Engineer: The target is a STAS/SEC14 domain-containing protein from Alphaproteobacteria, with this sequence: MNDYSITTDTRRGLLHIEMRGYWTQQIFDQFAAEYLDALKRMKSAGGLQLALVDGREFSIQAKEISEQFGALIASCKPLHARRTATVVPSHLNKLQAERAGGDLAARYFIDMTEARAWLFGAEAKAA

The starting design is a 63-residue minibinder: MKKIYTAKLKITDKNGKSVTLTKEVEEDKLYDFLDEVQEAVEKFAEKHGPKIVIKVTIKEKEN

Folding the sequences together gives this model.
Amino acid sequence: MNDYSITTDTRRGLLHIEMRGYWTQQIFDQFAAEYLDALKRMKSAGGLQLALVDGREFSIQAKEISEQFGALIASCKPLHARRTATVVPSHLNKLQAERAGGDLAARYFIDMTEARAWLFGAEAKAA
Amino acid sequence: MKKIYTAKLKITDKNGKSVTLTKEVEEDKLYDFLDEVQEAVEKFAEKHGPKIVIKVTIKEKEN
């Protein structure tokens, strides 16, 4: 299985990301480049409206990788979606993610069904 | 009255060797616990290689 996948739907302004496992520096570097490229493509196509990050299989990461996620997210702030739903496998994963980059209109969920309802629904539900 | 969580961590390498940590963690110590988990994961990966599986459960003790 892949360590991640990034799928763009420019017609809907939707970015779909799947993330899995424990990442090495090499995996992070590859992801960061592809993530930035996807954001730029979405901007060129009219802008990114929604993002769904499926991290249900994403492990707790090393401190250095988590810090680099924070830096990546901050550097990409002008390109962020209007709404981001991020699904994590546990409360501890949620804390790691929030510490790394939680200033982005992102909402964190354990339940994918809740995440999709909030992201695509007319009314947001409490996470 | 403070919330207490039951936390379980299991780290397994590709050969099935594992380490397990279970503890009760007060809500205001959850970030300290995250740091402890990060250190444990990093040490395990140094010893056993980066192909590891990490399972974490955290549940509020009283719901």

Where do they meet?

Analyst: The site includes a helical stretch of the target, bearing H91, L92, L95, Q96 and R99, along with loop residue Y22 and the segment from S59 to K63. The binder lays helix 1 across these regions, with strand 3 alongside. All structures and outcomes here are predictions, and none rests on a binding measurement.

Engineer: Each mutant is compared with the parent, the best design so far. What does V56->Q do in the binder's strand 3?

Analyst: It is disfavored by the calculation. Valine rests against target L92, whereas glutamine leaves it to hydrogen-bond with S90 and N93. Those bonds apparently fail to repay the lost hydrophobic contact, so valine stays.

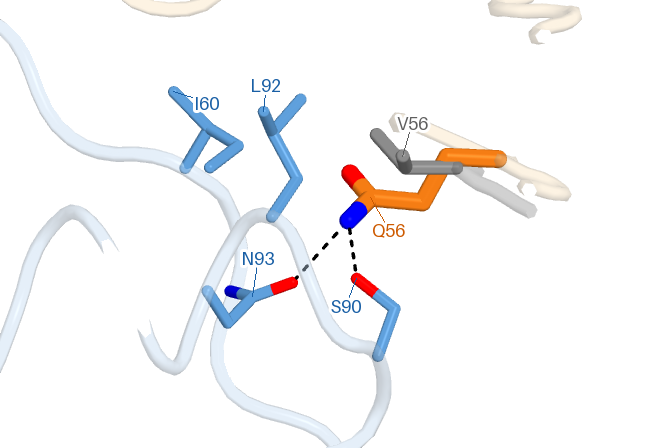
V56->Q is shown with the old side chain in gray, the new one in orange, and target I60, S90, L92 and N93 in blue. In every panel, a dashed line is a polar contact in that particular model; a bond that most other predictions lack is treated as absent in the text.

Engineer: What about E24->D, in strand 2?

Analyst: It is computed to be neutral, and the parent stands. The charge is preserved, and neither side chain has a lasting contact with the target.

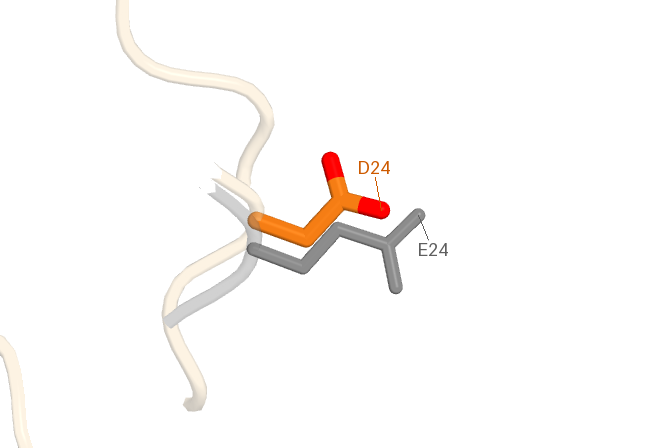
E24->D is shown with no target residue close enough to draw.

Engineer: And the same exchange in helix 1, E42->D?

Analyst: That mutant is far less likely to bind, by the model. Glutamate lies against target A62 and hydrogen-bonds to the backbone of K63. Aspartate bonds to target Y22 instead. Being one carbon shorter, it probably cannot reach that backbone.

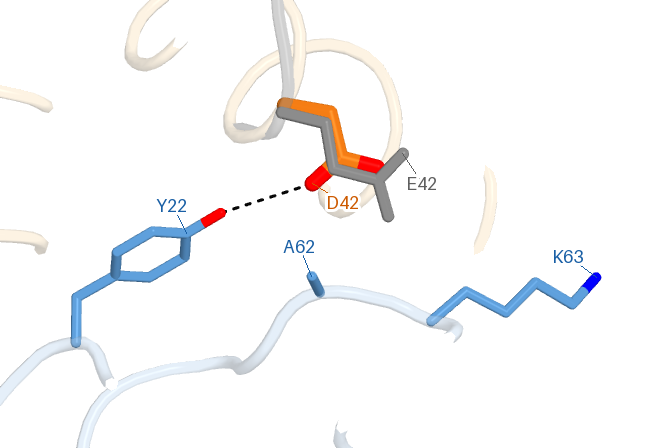
E42->D is shown with target Y22, A62 and K63.

Engineer: How does the neighboring V41->M fare?

Analyst: It underperforms badly in silico. Methionine keeps valine's contact with target Y22 and adds I60, but binder A45 loses Y22 and binder L34 loses target L95. The longer side chain may nudge the helix out of place.

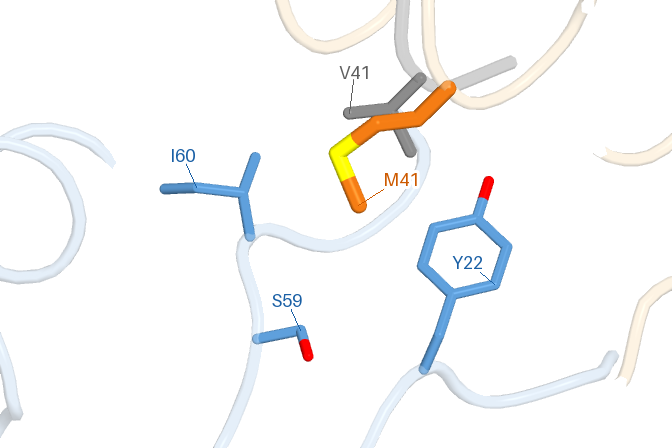
V41->M is shown with target Y22, S59 and I60.

Engineer: What does I52->M do in strand 3?

Analyst: The calculation has no real preference, so isoleucine stays. Both residues sit against target Y22, and a flexible hydrophobic chain of similar volume seems an adequate substitute.

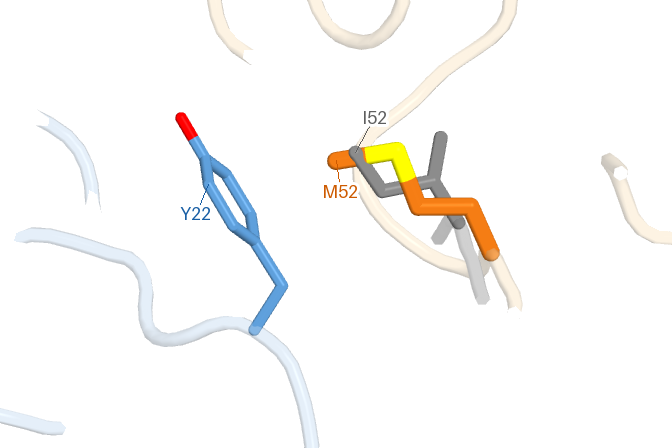
I52->M is shown with target Y22.

Engineer: And F33->Q, in helix 1?

Analyst: It is computed to be very unfavorable. Phenylalanine covers target L92, while glutamine holds no stable contact. An amide is presumably a poor replacement for the ring's broad nonpolar face.

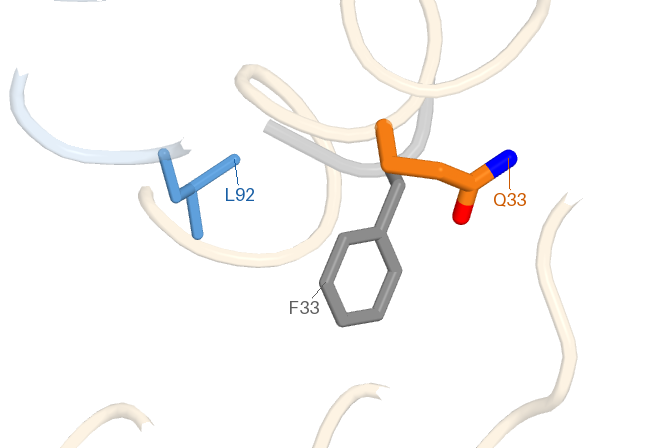
F33->Q is shown with target L92.

Engineer: Farther along that helix, what about A45->L?

Analyst: The calculation strongly disfavors it. Alanine nestles against target Y22, but with leucine the binder cannot be placed reliably. There may be room for little more than a methyl group here.

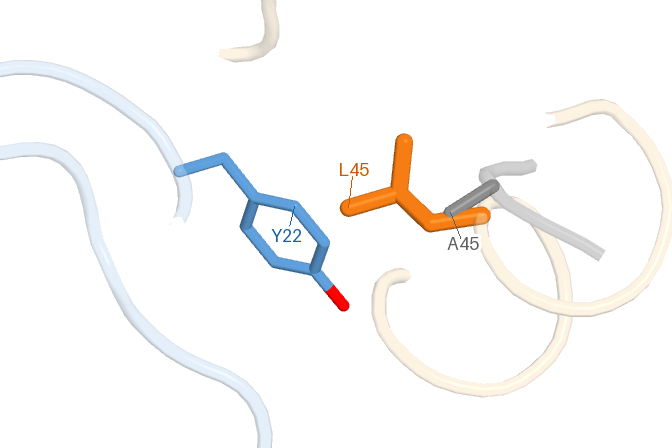
A45->L is overlaid on the parent's pose with target Y22.

Engineer: What happens with L9->V, in strand 1?

Analyst: It is favored by the calculation and becomes the parent. Leucine has no persistent target contact, valine only grazes target L92, and binder I58 loses its contact with L92. These contacts do not explain the gain, though a branched residue suited to strands might help the binder's own fold.

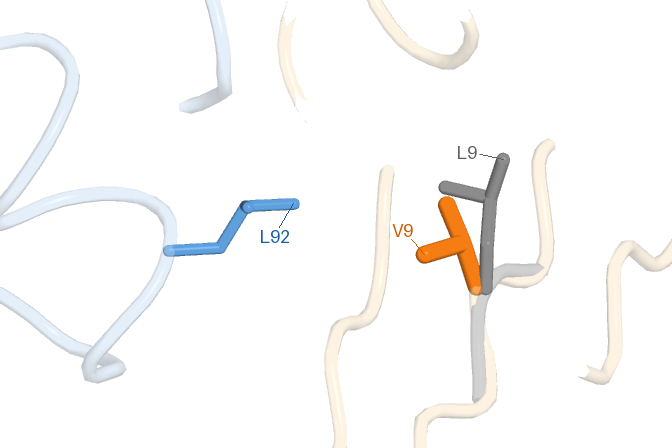
L9->V is shown with target L92.

Engineer: On that parent, how does V41->K do in helix 1?

Analyst: By the model, it is much less likely to bind. Valine leans on target Y22, while the lysine mutant has no dependable docking arrangement. Burying a charge could be costly, but uncharged methionine also fares badly, so length may be the shared problem.

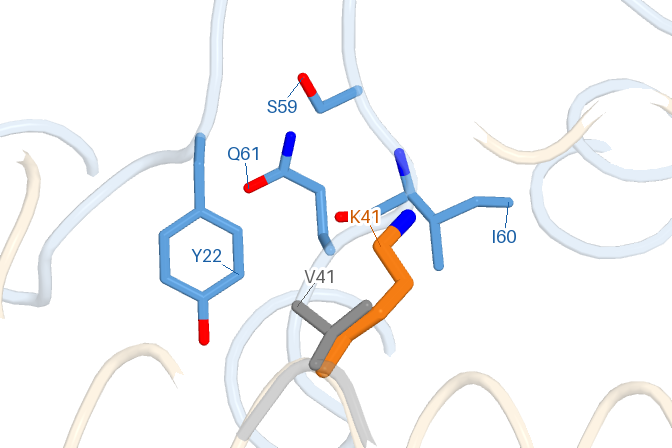
V41->K is overlaid on the parent's pose with target Y22, S59, I60 and Q61.

Engineer: And L34->M, in the same helix?

Analyst: It is strongly disfavored by the calculation. In this parent, leucine reaches target I60, L92, L95, Q96 and R99. Methionine loses I60 and L95, both hydrophobic partners. A new hydrogen bond from binder Q38 to the backbone of target Q61 apparently cannot compensate.

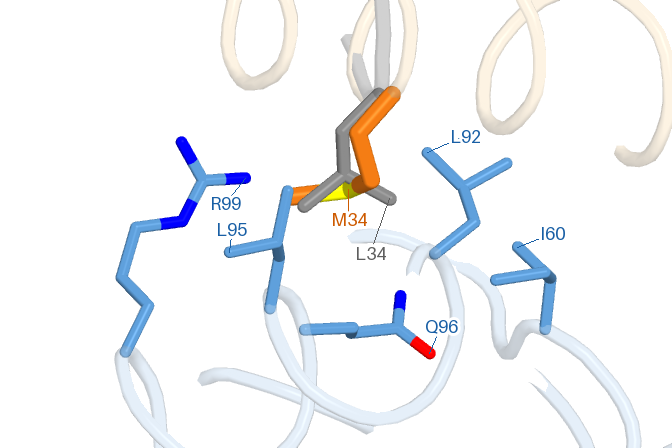
L34->M is shown with target I60, L92, L95, Q96 and R99.

Engineer: Back in strand 3, what about I52->W?

Analyst: This mutant greatly underperforms in silico. Both position 52 and binder I54 lose target Y22, and binder V56 loses target S90. Binder Q38 gains a hydrogen bond to target Q96 and binder I58 regains target L92, which suggests that the bulky ring shifts the interface.

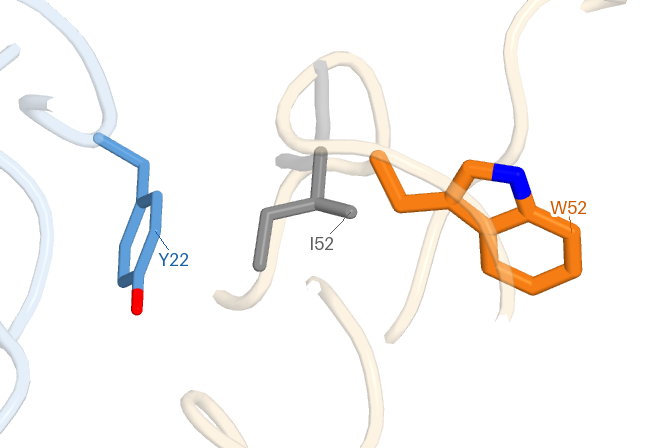
I52->W is shown with target Y22.

Engineer: What does I52->T do there?

Analyst: It is computed to be highly unfavorable. Threonine only brushes target Y22, probably being too short and polar to cover the ring as isoleucine does. Binder I54 gains a backbone hydrogen bond to target S59, and binder I58 meets target S90, without rescuing the mutant.

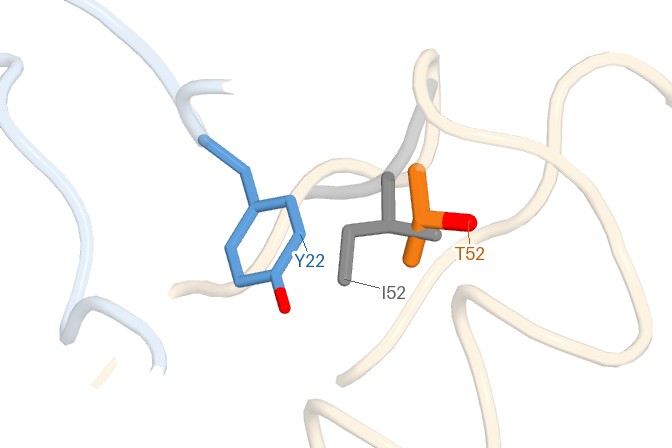
I52->T is shown with target Y22.

Engineer: How about L34->F, in helix 1?

Analyst: The calculation disfavors it heavily. Phenylalanine retains target I60, L92 and Q96 but loses L95 and R99. Binder Q38 also trades its hydrogen bond to R99 for bonds to target S66 and the Q61 backbone, and touches A62. Both replacements at 34 lose L95, suggesting that leucine's forked shape matters for reaching it.

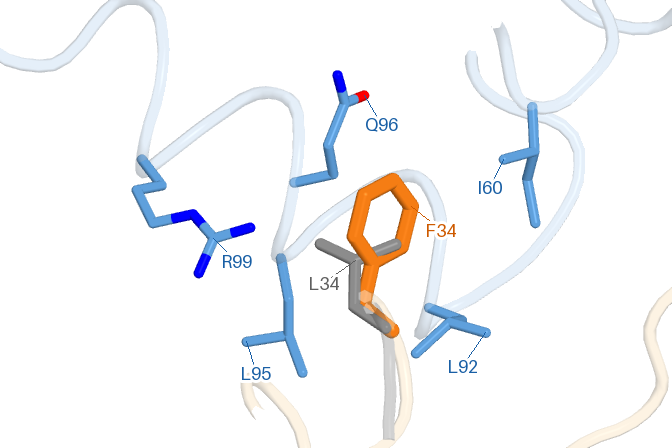
L34->F is shown with target I60, L92, L95, Q96 and R99.

Engineer: And I52->N, in strand 3?

Analyst: It is far less likely to bind, by the model. Asparagine gives up target Y22 and finds no other regular partner. Taken together, the mutations at 52 suggest that Y22 needs a medium-sized hydrophobic neighbor.

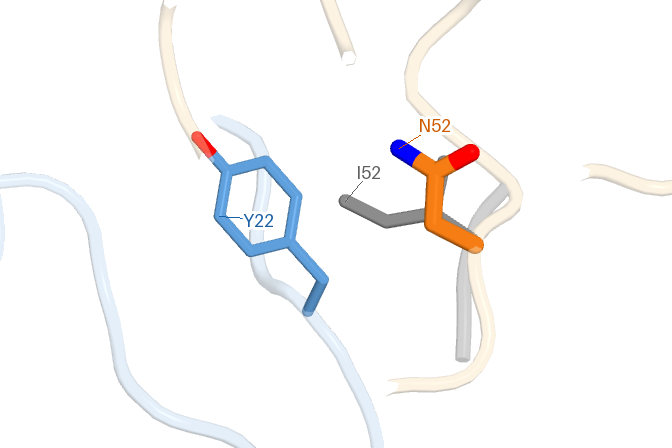
I52->N is shown with target Y22.

Engineer: What does Q38->I do in helix 1?

Analyst: It outperforms the parent in silico and is carried forward with V9. Glutamine touches target K63 and hydrogen-bonds to R99. Isoleucine gives up that bond and settles against A62 and K63, while binder L34 loses target I60. Nonpolar contact with alanine's methyl group and lysine's carbon chain plausibly outweighs those losses.

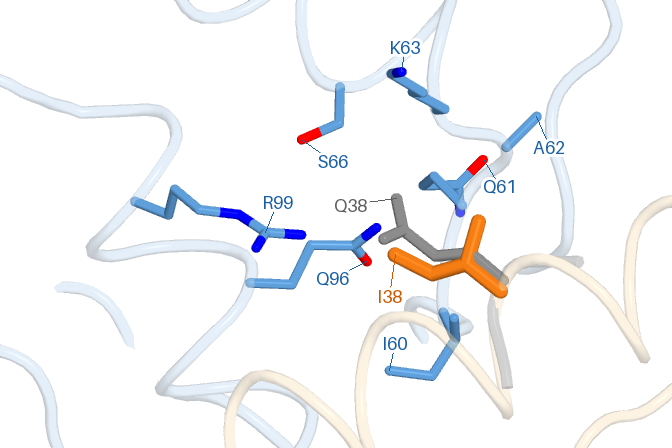
Q38->I is shown with target residues including I60, A62, K63 and R99.

Engineer: What about E62->K, in a binder loop?

Analyst: It performs about like the parent in silico and is not kept. Neither residue engages the target consistently. Binder Y5 loses its contact with target H91, at no evident cost.

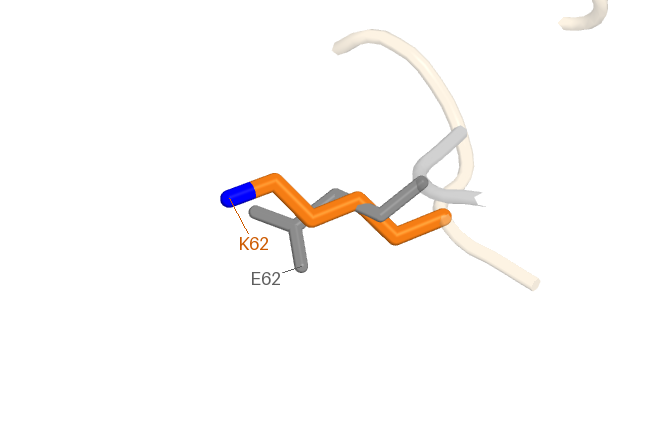
E62->K is shown with no target residue near enough to draw.

Engineer: And I38->P, in helix 1?

Analyst: That is computed to be severely unfavorable. Where isoleucine meets target A62 and K63, proline leaves the binder without a trustworthy placement. It lacks a backbone amide hydrogen and likely distorts the helix.

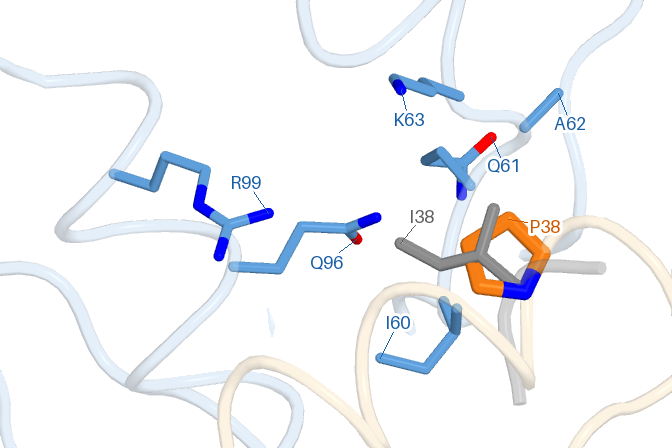
I38->P is overlaid on the parent's pose with target residues including A62, K63 and R99.

Engineer: How does I54->T fare in strand 3?

Analyst: It is about as likely to bind, by the model, so the parent remains. Isoleucine contacts target S59, whereas threonine contacts target I60, which binder V41 now reaches too. The exchanges may roughly cancel.

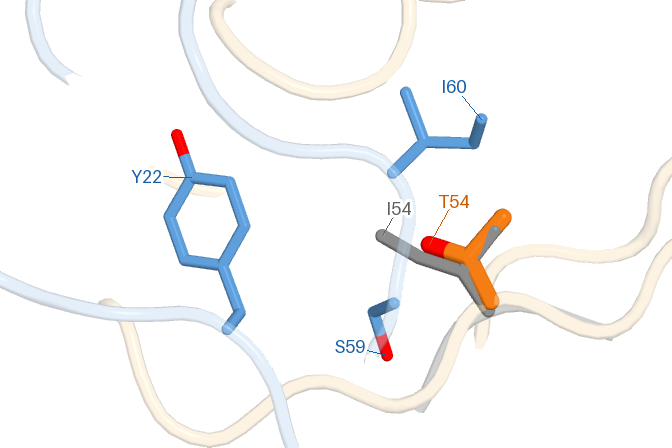
I54->T is shown with target Y22, S59 and I60.

Engineer: Which design is best overall?

Analyst: The one carrying L9->V and Q38->I. The calculation strongly favors it over the start, and its interface is predicted with confidence. Its sequence is: MKKIYTAKVKITDKNGKSVTLTKEVEEDKLYDFLDEVIEAVEKFAEKHGPKIVIKVTIKEKEN

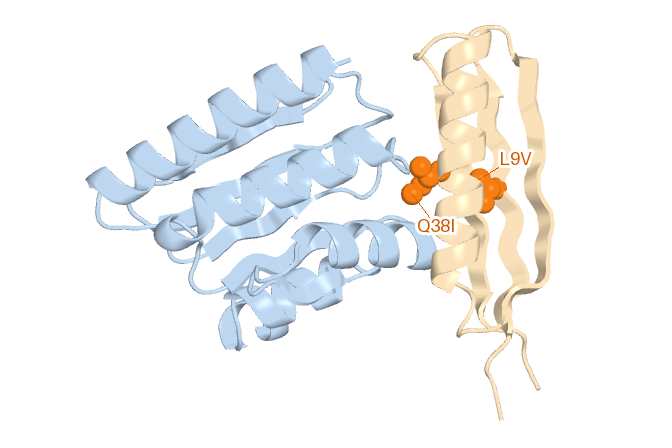
The final complex is shown with the target in pale blue, the binder in pale orange, and the side chains changed by L9->V and Q38->I as orange spheres.

Engineer: So what does this target want from a binder?

Analyst: The predictions favor a closely fitted hydrophobic face on helix 1. That means phenylalanine at 33 against target L92, leucine at 34 against L92 and L95, and isoleucine at 38 against A62 and K63. Around target Y22, they favor compact valine at 41, small alanine at 45, and isoleucine or methionine at 52 in strand 3. Valine is also preferred at binder positions 9 and 56, while 24, 54 and 62 tolerate the substitutions tried.

Among polar contacts, the model favors glutamate at 42, long enough to reach the backbone of target K63. Binder D35 keeps a predicted salt bridge with target R99, though no mutant tests its worth.

The predictions argue against oversized side chains around target Y22, polar replacements at binder positions 33, 52 and 56, and proline within the helix. They also caution against chasing new hydrogen bonds at the expense of hydrophobic fit.